A protein surface that sets small nonpolar groups among charged ones poses two problems at once. A partner must cover the hydrocarbon closely enough to exclude water, yet compensate each carboxylate or guanidinium group that loses its solvent in the process. The site considered here, on a NIPSNAP domain-containing protein from Burkholderiales, was of this kind, and its partner was a 69-residue minibinder.

Target sequence: MIIDQRTYTIPTGLLRDFLSLYATEGRAVQIEHLGPCHGYYTTEVGELNQVVHLWAYEDMADREARRNALEADPRWLAYRRKAAAAGHVIRQSNALLKQVDFDVFTSE

Starting binder sequence: SMEEEMARLLVKYRGFEDEAEARDFIKFLRKSVGGDPAAFRASVKRMAVAIAVRFGSEEARELLRKYLN

Co-folded model of the target and the binder:
């Protein structure tokens, strides 16, 4: 299992507008293709006006297939166009993380 | 029903923790399309097709044949 941890930076004053548009027009489509979100957060302390959200995949091939299907969906493209026109996301980054299996270290 | 069978597929193949979580998402999905039956069925079909193709799931093929062909 791999985790795609994604961080978006949103202009000050637009965080609520971003979350509202995502919740109403993007979220269901994203879950349809990617499955359940592994967590969706805003930063409480540190760099404010960020969202951090996590998505699980079986492997890199699964991630590629599901993300390609999402990016081809006209409903997703329409949401992304609205978010882009509103300037909701000014920077984004990700980290692809591997799950640790502690049993490998303690099994006999 | 189609929704019960889809909920089981979501748990088995798409990382949903249990059928209650999957049923809650299916309700959210229906609400997100304003209750439009055609739009809702299209979403269920897309998910079932993806499961059938990605995993070779006979259960997903059966759901498609039974409810969505």
């Amino acid at each position: 299992m791999i985790i795609d941890q994604r961080t978006y930076t949103i202009p000050t004053g637009l965080l609520r507008d971003f979350l509202s548009l995502y919740a109403t027009e993007g979220r269901a489509v994203q879950i349809e293709h990617l499955g359940p979100c592994h967590g969706y957060y805003t930063t409480e302390v540190g760099e404010l006006n960020q969202v951090v959200h996590l998505w699980a995949y079986e492997d890199m091939a699964d991630r590629e297939a599901r993300r390609n299907a999402l990016e081809a969906d006209p409903r997703w493209l329409a949401y992304r166009r609205k978010a882009a026109a509103a300037g909701h996301v000014i920077r984004q980054s990700n980290a692809l993380l591997k799950q640790v299996d502690f049993d490998v270290f303690t099994s006999e | 029903s189609m929704e019960e069978e889809m909920a089981r597929l979501l748990v088995k193949y798409r990382g949903f923790e249990d059928e209650a979580e999957a049923r809650d998402f299916i309700k959210f999905l229906r609400k997100s399309v304003g209750g439009d039956p055609a739009a809702f069925r299209a979403s269920v079909k897309r998910m079932a097709v993806a499961i059938a193709v990605r995993f070779g799931s006979e259960e997903a093929r059966e759901l498609l044949r039974k409810y969505l062909n």

All structures were predicted and all binding outcomes inferred from them, with nothing measured. Each step applied one or more swaps to the working design, the highest-ranked binder up to that point.

The first step, Phe25→Tyr, altered a ring on the binder's second helix that lay against Ile31 and Glu32 of the target. The prediction placed the variant below the working design. No reliable bound arrangement emerged, so any cause is conjectural, but the added hydroxyl may have lacked room or a polar partner.

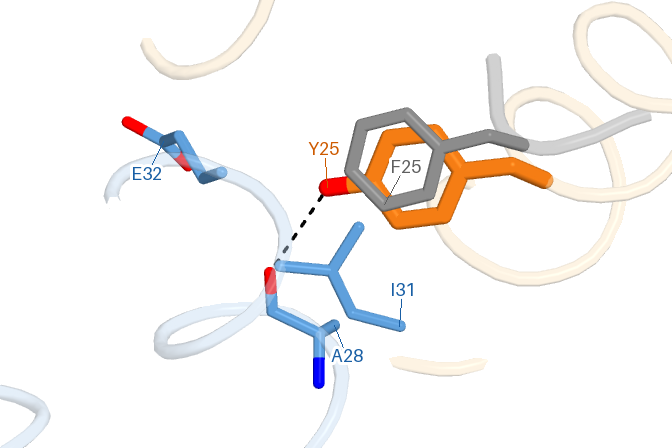
Phe25→Tyr beside target Ala28, Ile31 and Glu32, with the old side chain gray, the new one orange and target residues blue. Only one of the repeated predictions is pictured each time, with dashes for its possible hydrogen bonds; the text counts only contacts that most of the models share.

Phe28→Gly removed the ring one turn further along, which had covered target Arg27 and Ala28. Predicted binding diminished, and the binder could not be placed with confidence. Glycine offers no side chain for packing and tends to loosen helices, and either effect could have contributed.

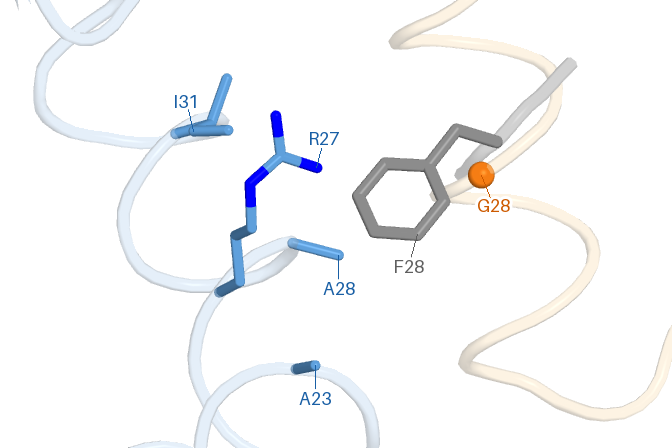
Phe28→Gly near target Arg27, Ala28 and Ile31.

In Phe16→Ile/Phe25→Tyr, the first swap replaced a loop residue resting on target Pro36, and the second again altered the ring against target Ile31 and Glu32. Against the working design, the pair was predicted to lose on binding. Its docking was uncertain, and since Phe25→Tyr had already lost alone, the isoleucine could not be judged.

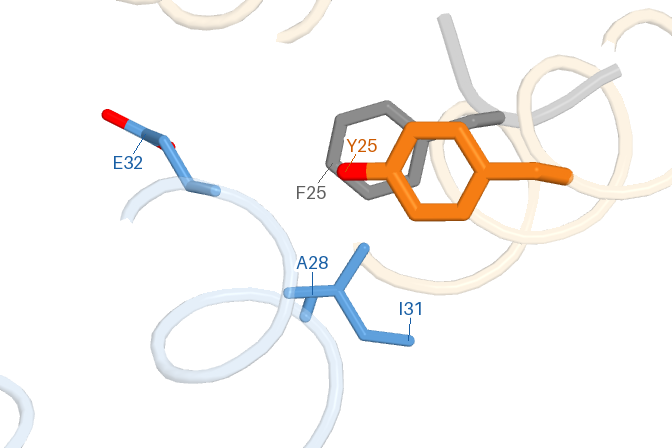
Phe25→Tyr from the paired swap, with target Ala28, Ile31 and Glu32.

Ser32→Leu/Met47→Lys changed a second-helix serine that grazed target Ala28 and a third-helix methionine that lay along target Glu32. The model expected binding to fall and gave no dependable complex. Lysine could in principle pair with the glutamate, but burying its charge may have been costly, or the leucine may have been too bulky.

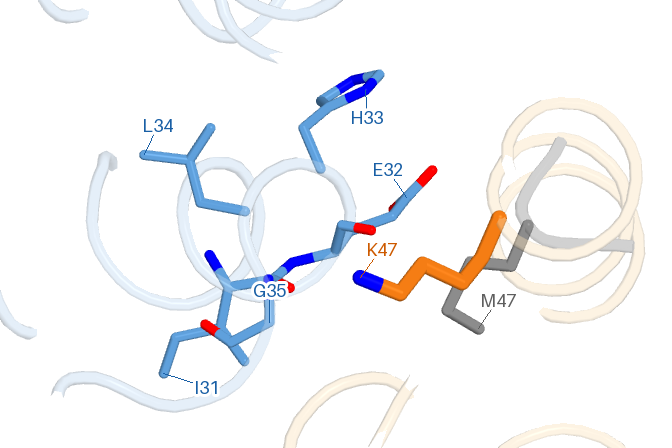
Met47→Lys overlaid on the earlier design's pose, with target Ile31 through Gly35.

Phe25→Met put a flexible thioether in place of the ring that met target Ile31 and Glu32. According to the model, this weakened the interface, and the geometry of the complex was left unresolved. Taken with the tyrosine result, it suggested that the position suited a side chain both flat and wholly nonpolar.

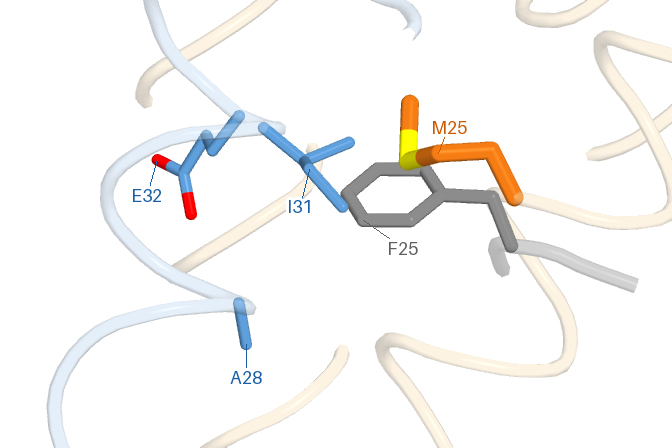
Phe25→Met next to target Ala28, Ile31 and Glu32.

Arg14→Glu/Arg54→Glu reversed two binder charges. Arg14, in the loop, lay near the like charge of target Arg66, while Arg54, on the third helix, formed salt bridges with target Glu58 and Asp62. With both swaps introduced, binding was predicted to weaken, and no trustworthy pose was found. Any relief near the target's arginine was probably outweighed by facing its two acids with a third.

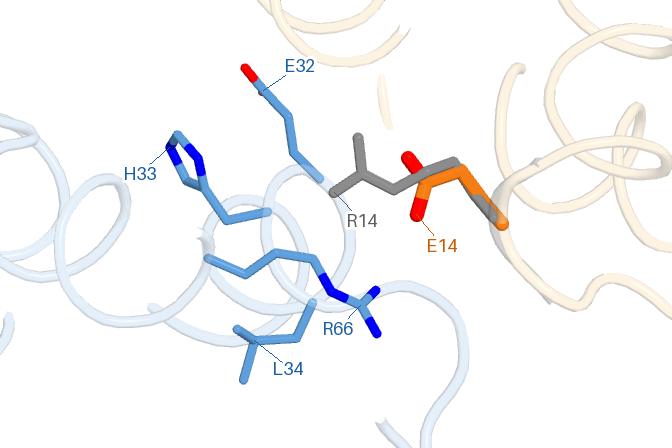
Arg14→Glu overlaid on the earlier design's pose, with target Glu32, His33 and Arg66.

Arg54→Val replaced only the arginine that bridged target Glu58 and Asp62 and leaned on the latter. The computed ranking put it below the working design, again without a settled pose. Valine brings no repelling charge, so the loss pointed to the value of the salt bridges themselves, although its poor fit to helices may also have mattered.

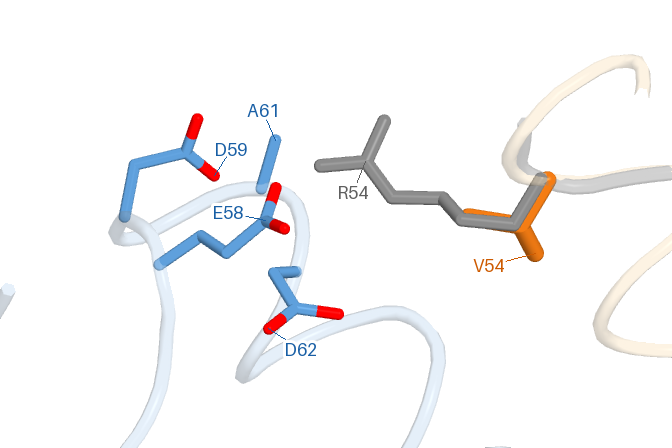
Arg54→Val overlaid on the earlier design's pose, with target Glu58, Asp59 and Asp62.

Glu21→Gln neutralized a second-helix residue in marginal contact with target Pro36. Predicted binding was greatly enhanced, and the swap entered the working design. The glutamine still only brushed that proline, but binder Arg14 gained a hydrogen bond to the backbone of target Glu32. Removing the negative charge may have freed the arginine or eased the approach to an acid-rich site.

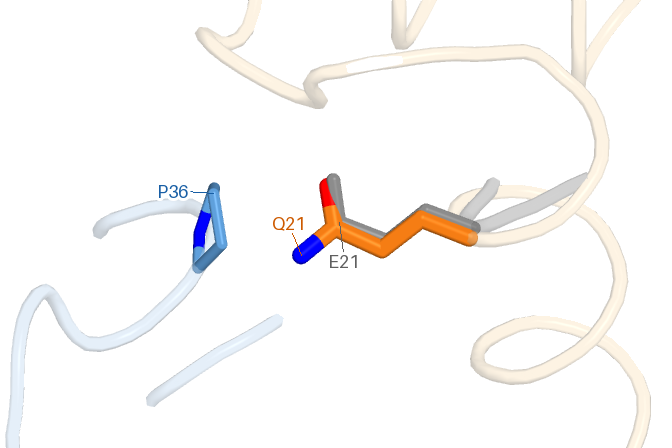
Glu21→Gln beside target Pro36.

Phe25→Val/Arg54→Met exchanged the ring on target Ile31 and Glu32 together with the arginine, which in this working design paired with and rested on target Asp62. The variant was predicted to lose heavily on binding and had no credible placement. Giving up both aromatic packing and an ion pair was a plausible cause, though their shares could not be separated.

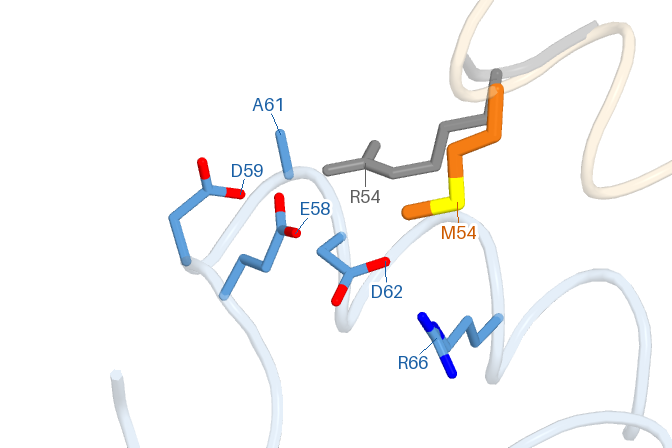
Arg54→Met overlaid on the earlier design's pose, with target Glu58, Asp62 and Arg66.

Phe28→Val shortened the side chain covering target Arg27 and Ala28. The model expected binding to drop. Valine only skimmed those two residues, and although binder Phe25 now reached target Ala28, this apparently did not compensate. As with glycine, the replacement seemed too short to span the gap.

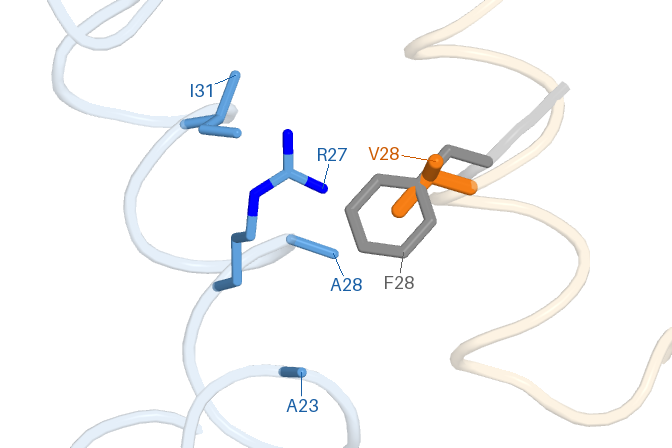
Phe28→Val near target Arg27, Ala28 and Ile31.

Phe55→Tyr added a hydroxyl to a third-helix ring that scarcely reached target Glu58. The model indicated a stronger interface, and the swap was carried forward. The tyrosine both packed against that glutamate and formed a hydrogen bond with it. A donor at the ring's tip probably suited a neighbouring carboxylate better than bare hydrocarbon did.

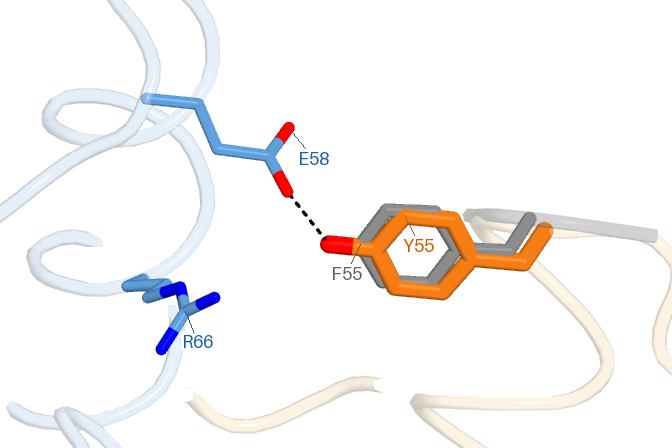
Phe55→Tyr with target Glu58 and Arg66.

Glu17→Arg/Phe28→Leu combined a charge reversal at a loop position lacking any steady target contact with another replacement of the ring on target Arg27 and Ala28. With the pair introduced, binding was predicted to improve, and both swaps were kept. Binder Arg17 found no lasting partner, whereas Leu28 retained both of the ring's contacts. Binder Phe16 also gained packing against target Ile31, and binder Phe25 against target Ala28. Leucine may have supplied enough reach while letting its neighbours settle closer, and the arginine may have helped through long-range attraction, but neither swap was tested alone.

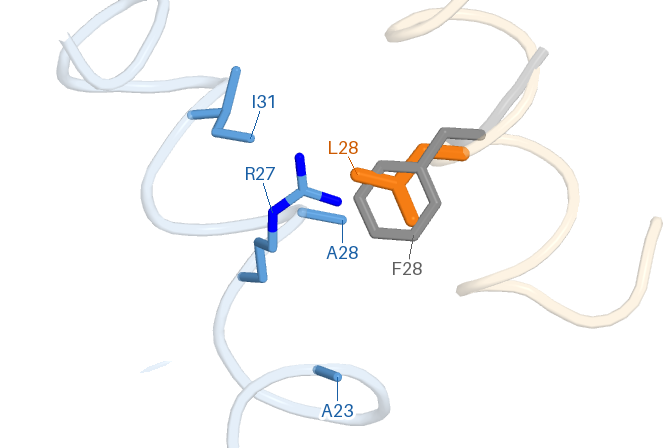
Phe28→Leu near target Arg27, Ala28 and Ile31.

Ser32→Arg placed a long cation where the binder's serine had lightly touched target Ala28. The prediction ranked it far below the working design. The arginine lay against target Thr24 and Ala28, but binder Phe16 lost its contact with target Gly35. Bulk here may have shifted the binder, a reading also compatible with the earlier pair that put leucine at this position.

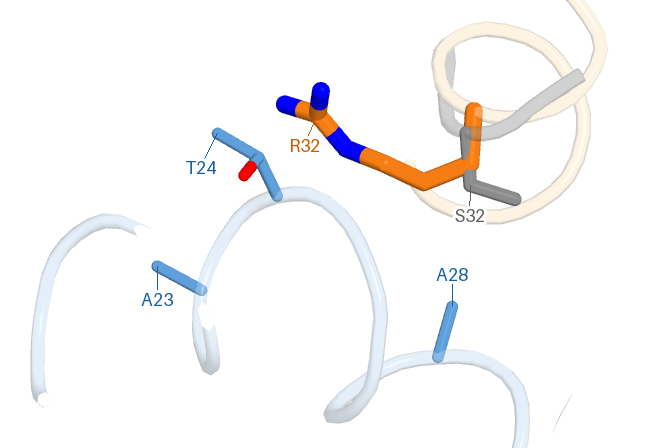
Ser32→Arg beside target Ala23, Thr24 and Ala28.

Phe16→Tyr/Arg54→Ser altered the loop ring, by now spread over target Ile31, Gly35 and Pro36, and the arginine bridging target Glu58 and Asp62. Modelled binding diminished. The tyrosine kept only the proline contact, the serine made no persistent contact, and binder Leu28 came away from target Arg27. Both the nonpolar patch and the ion pairs had eroded, so either swap could have been responsible.

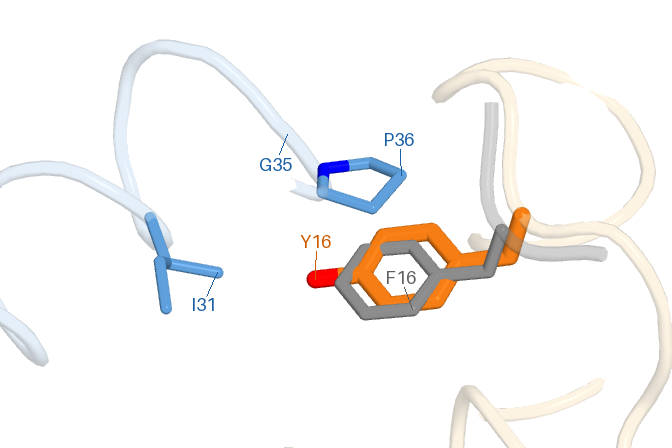
Phe16→Tyr with target Ile31, Gly35 and Pro36.

Leu29→Met changed a second-helix residue at the fringe of target Ala28 and Glu32. Against the working design, it was expected to lose on binding. The methionine retained only a faint contact with the glutamate, a difference too small to explain the result.

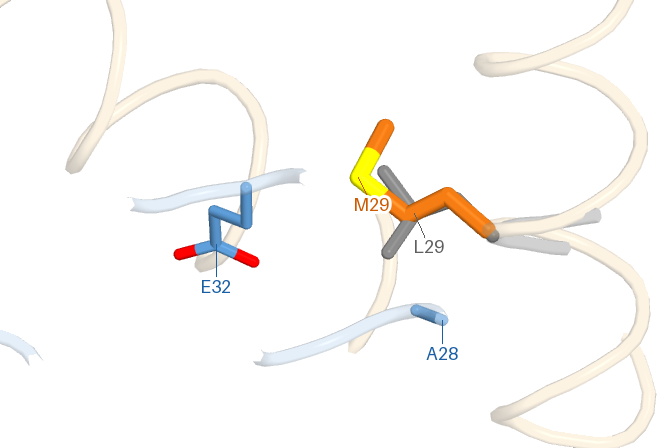
Leu29→Met next to target Ala28 and Glu32.

Arg14→Leu replaced the loop arginine, which now formed hydrogen bonds to the backbone of target Glu32 and His33 while remaining close to target Arg66. The model expected binding to fall sharply and could no longer position the binder reliably. A leucine side chain cannot donate to backbone carbonyls, and those bonds were probably worth more than the nearby like charge cost.

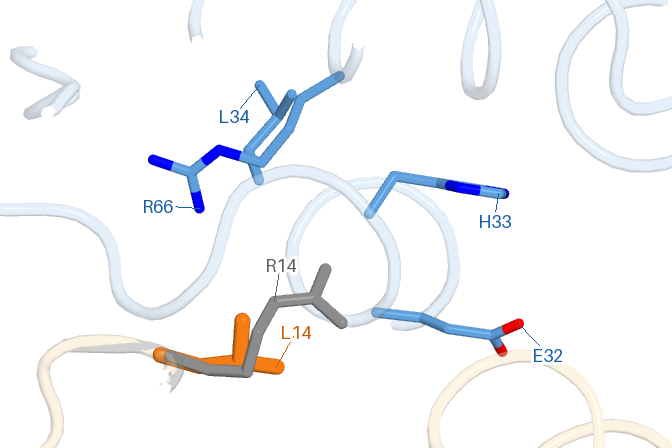
Arg14→Leu overlaid on the earlier design's pose, with target Glu32, His33 and Arg66.

Leu29→Met/Tyr55→Lys changed the leucine bordering target Ala28 and Glu32, along with the tyrosine that packed against and hydrogen-bonded to target Glu58. The model reported a weaker interface. The methionine stayed peripheral, and the lysine formed a salt bridge with target Glu58, while binder Arg54 lost its own bridge to that residue and its packing against target Asp62. The two cations may have competed for one carboxylate, but Leu29→Met had lost alone, so the lysine's role remained uncertain.

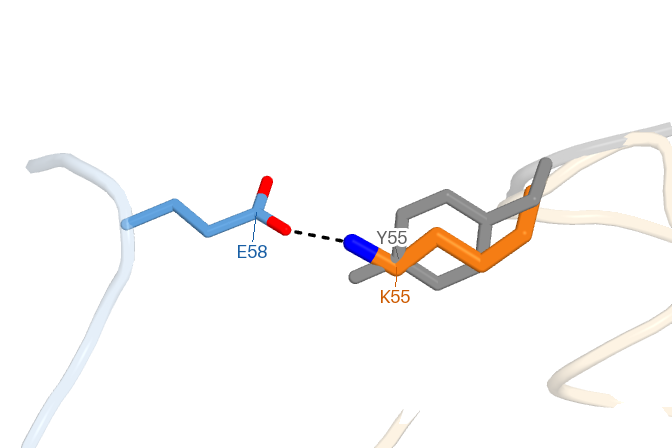
Tyr55→Lys beside target Glu58.

Ser43→His enlarged a third-helix residue that formed hydrogen bonds with target Glu32 and Arg75. With histidine in place, binding was predicted to weaken greatly. The imidazole kept both bonds and added packing against both partners, yet binder Phe16 no longer packed against target Gly35, nor binder Tyr55 against target Glu58. The ring may have acted as a wedge, gaining local contact at the expense of the wider fit.

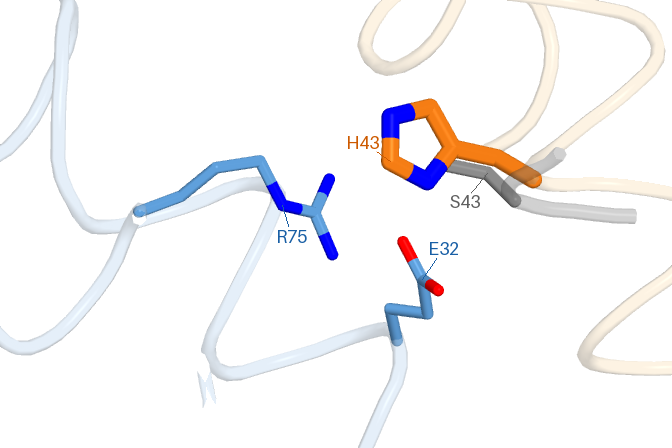
Ser43→His with target Glu32 and Arg75.

Arg14→Gln substituted a neutral amide for the arginine that engaged the backbone of target Glu32 and His33 near target Arg66. The calculation placed it below the working design. The glutamine bonded to target Arg66 instead of the backbone, and binder Tyr55 gained a hydrogen bond to the same residue. Binder Arg54, however, now lay near that like charge and lost its salt bridge with target Glu58. An amide thus seemed only a partial substitute for the reach and donor groups of arginine.

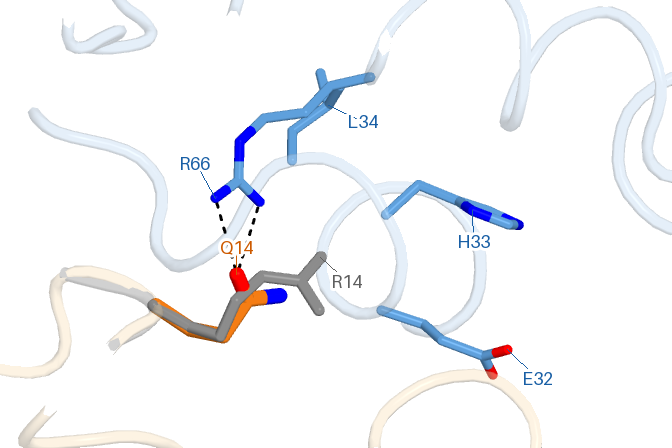
Arg14→Gln near target Glu32, His33 and Arg66.

The best design overall carried Glu17→Arg/Glu21→Gln/Phe28→Leu/Phe55→Tyr. It ranked far above the starting binder in predicted binding, and its interface was modelled with confidence.

Final binder sequence: SMEEEMARLLVKYRGFRDEAQARDFIKLLRKSVGGDPAAFRASVKRMAVAIAVRYGSEEARELLRKYLN

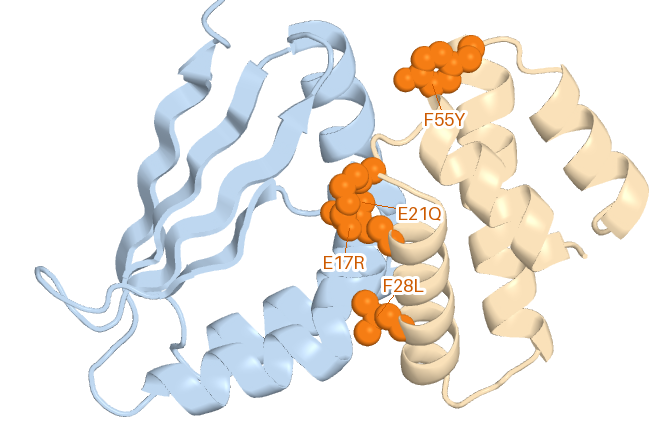
The final complex, with the target pale blue, the binder pale orange and side chains that differ from the start shown as orange spheres.

Taken together, the predictions favoured a binder that covered the target's Arg27, Ala28, Ile31, Glu32, Gly35 and Pro36 with closely fitted nonpolar side chains. On the binder, this meant phenylalanine at positions 16 and 25, methionine at 47 and a residue with the reach of leucine at 28, although positions 16 and 47 were varied only in pairs. Around that patch they favoured specific polar partners: binder Arg14 for the backbone of target Glu32 and His33, binder Arg54 for target Glu58 and Asp62, binder Tyr55 for target Glu58, and the small binder Ser43 for target Glu32 and Arg75. Binder Arg46 also formed a salt bridge with target Glu32 but was never varied. At binder position 21, neutral glutamine was strongly preferred to glutamate despite making little contact.

The predictions disfavoured replacing the binder's Arg14, Phe25 or Arg54, shortening position 28 to valine or glycine, placing methionine at 29, and adding bulk at Ser32 or Ser43. In these models, a new local contact was a poor bargain when it came with the loss of established contacts elsewhere in the interface.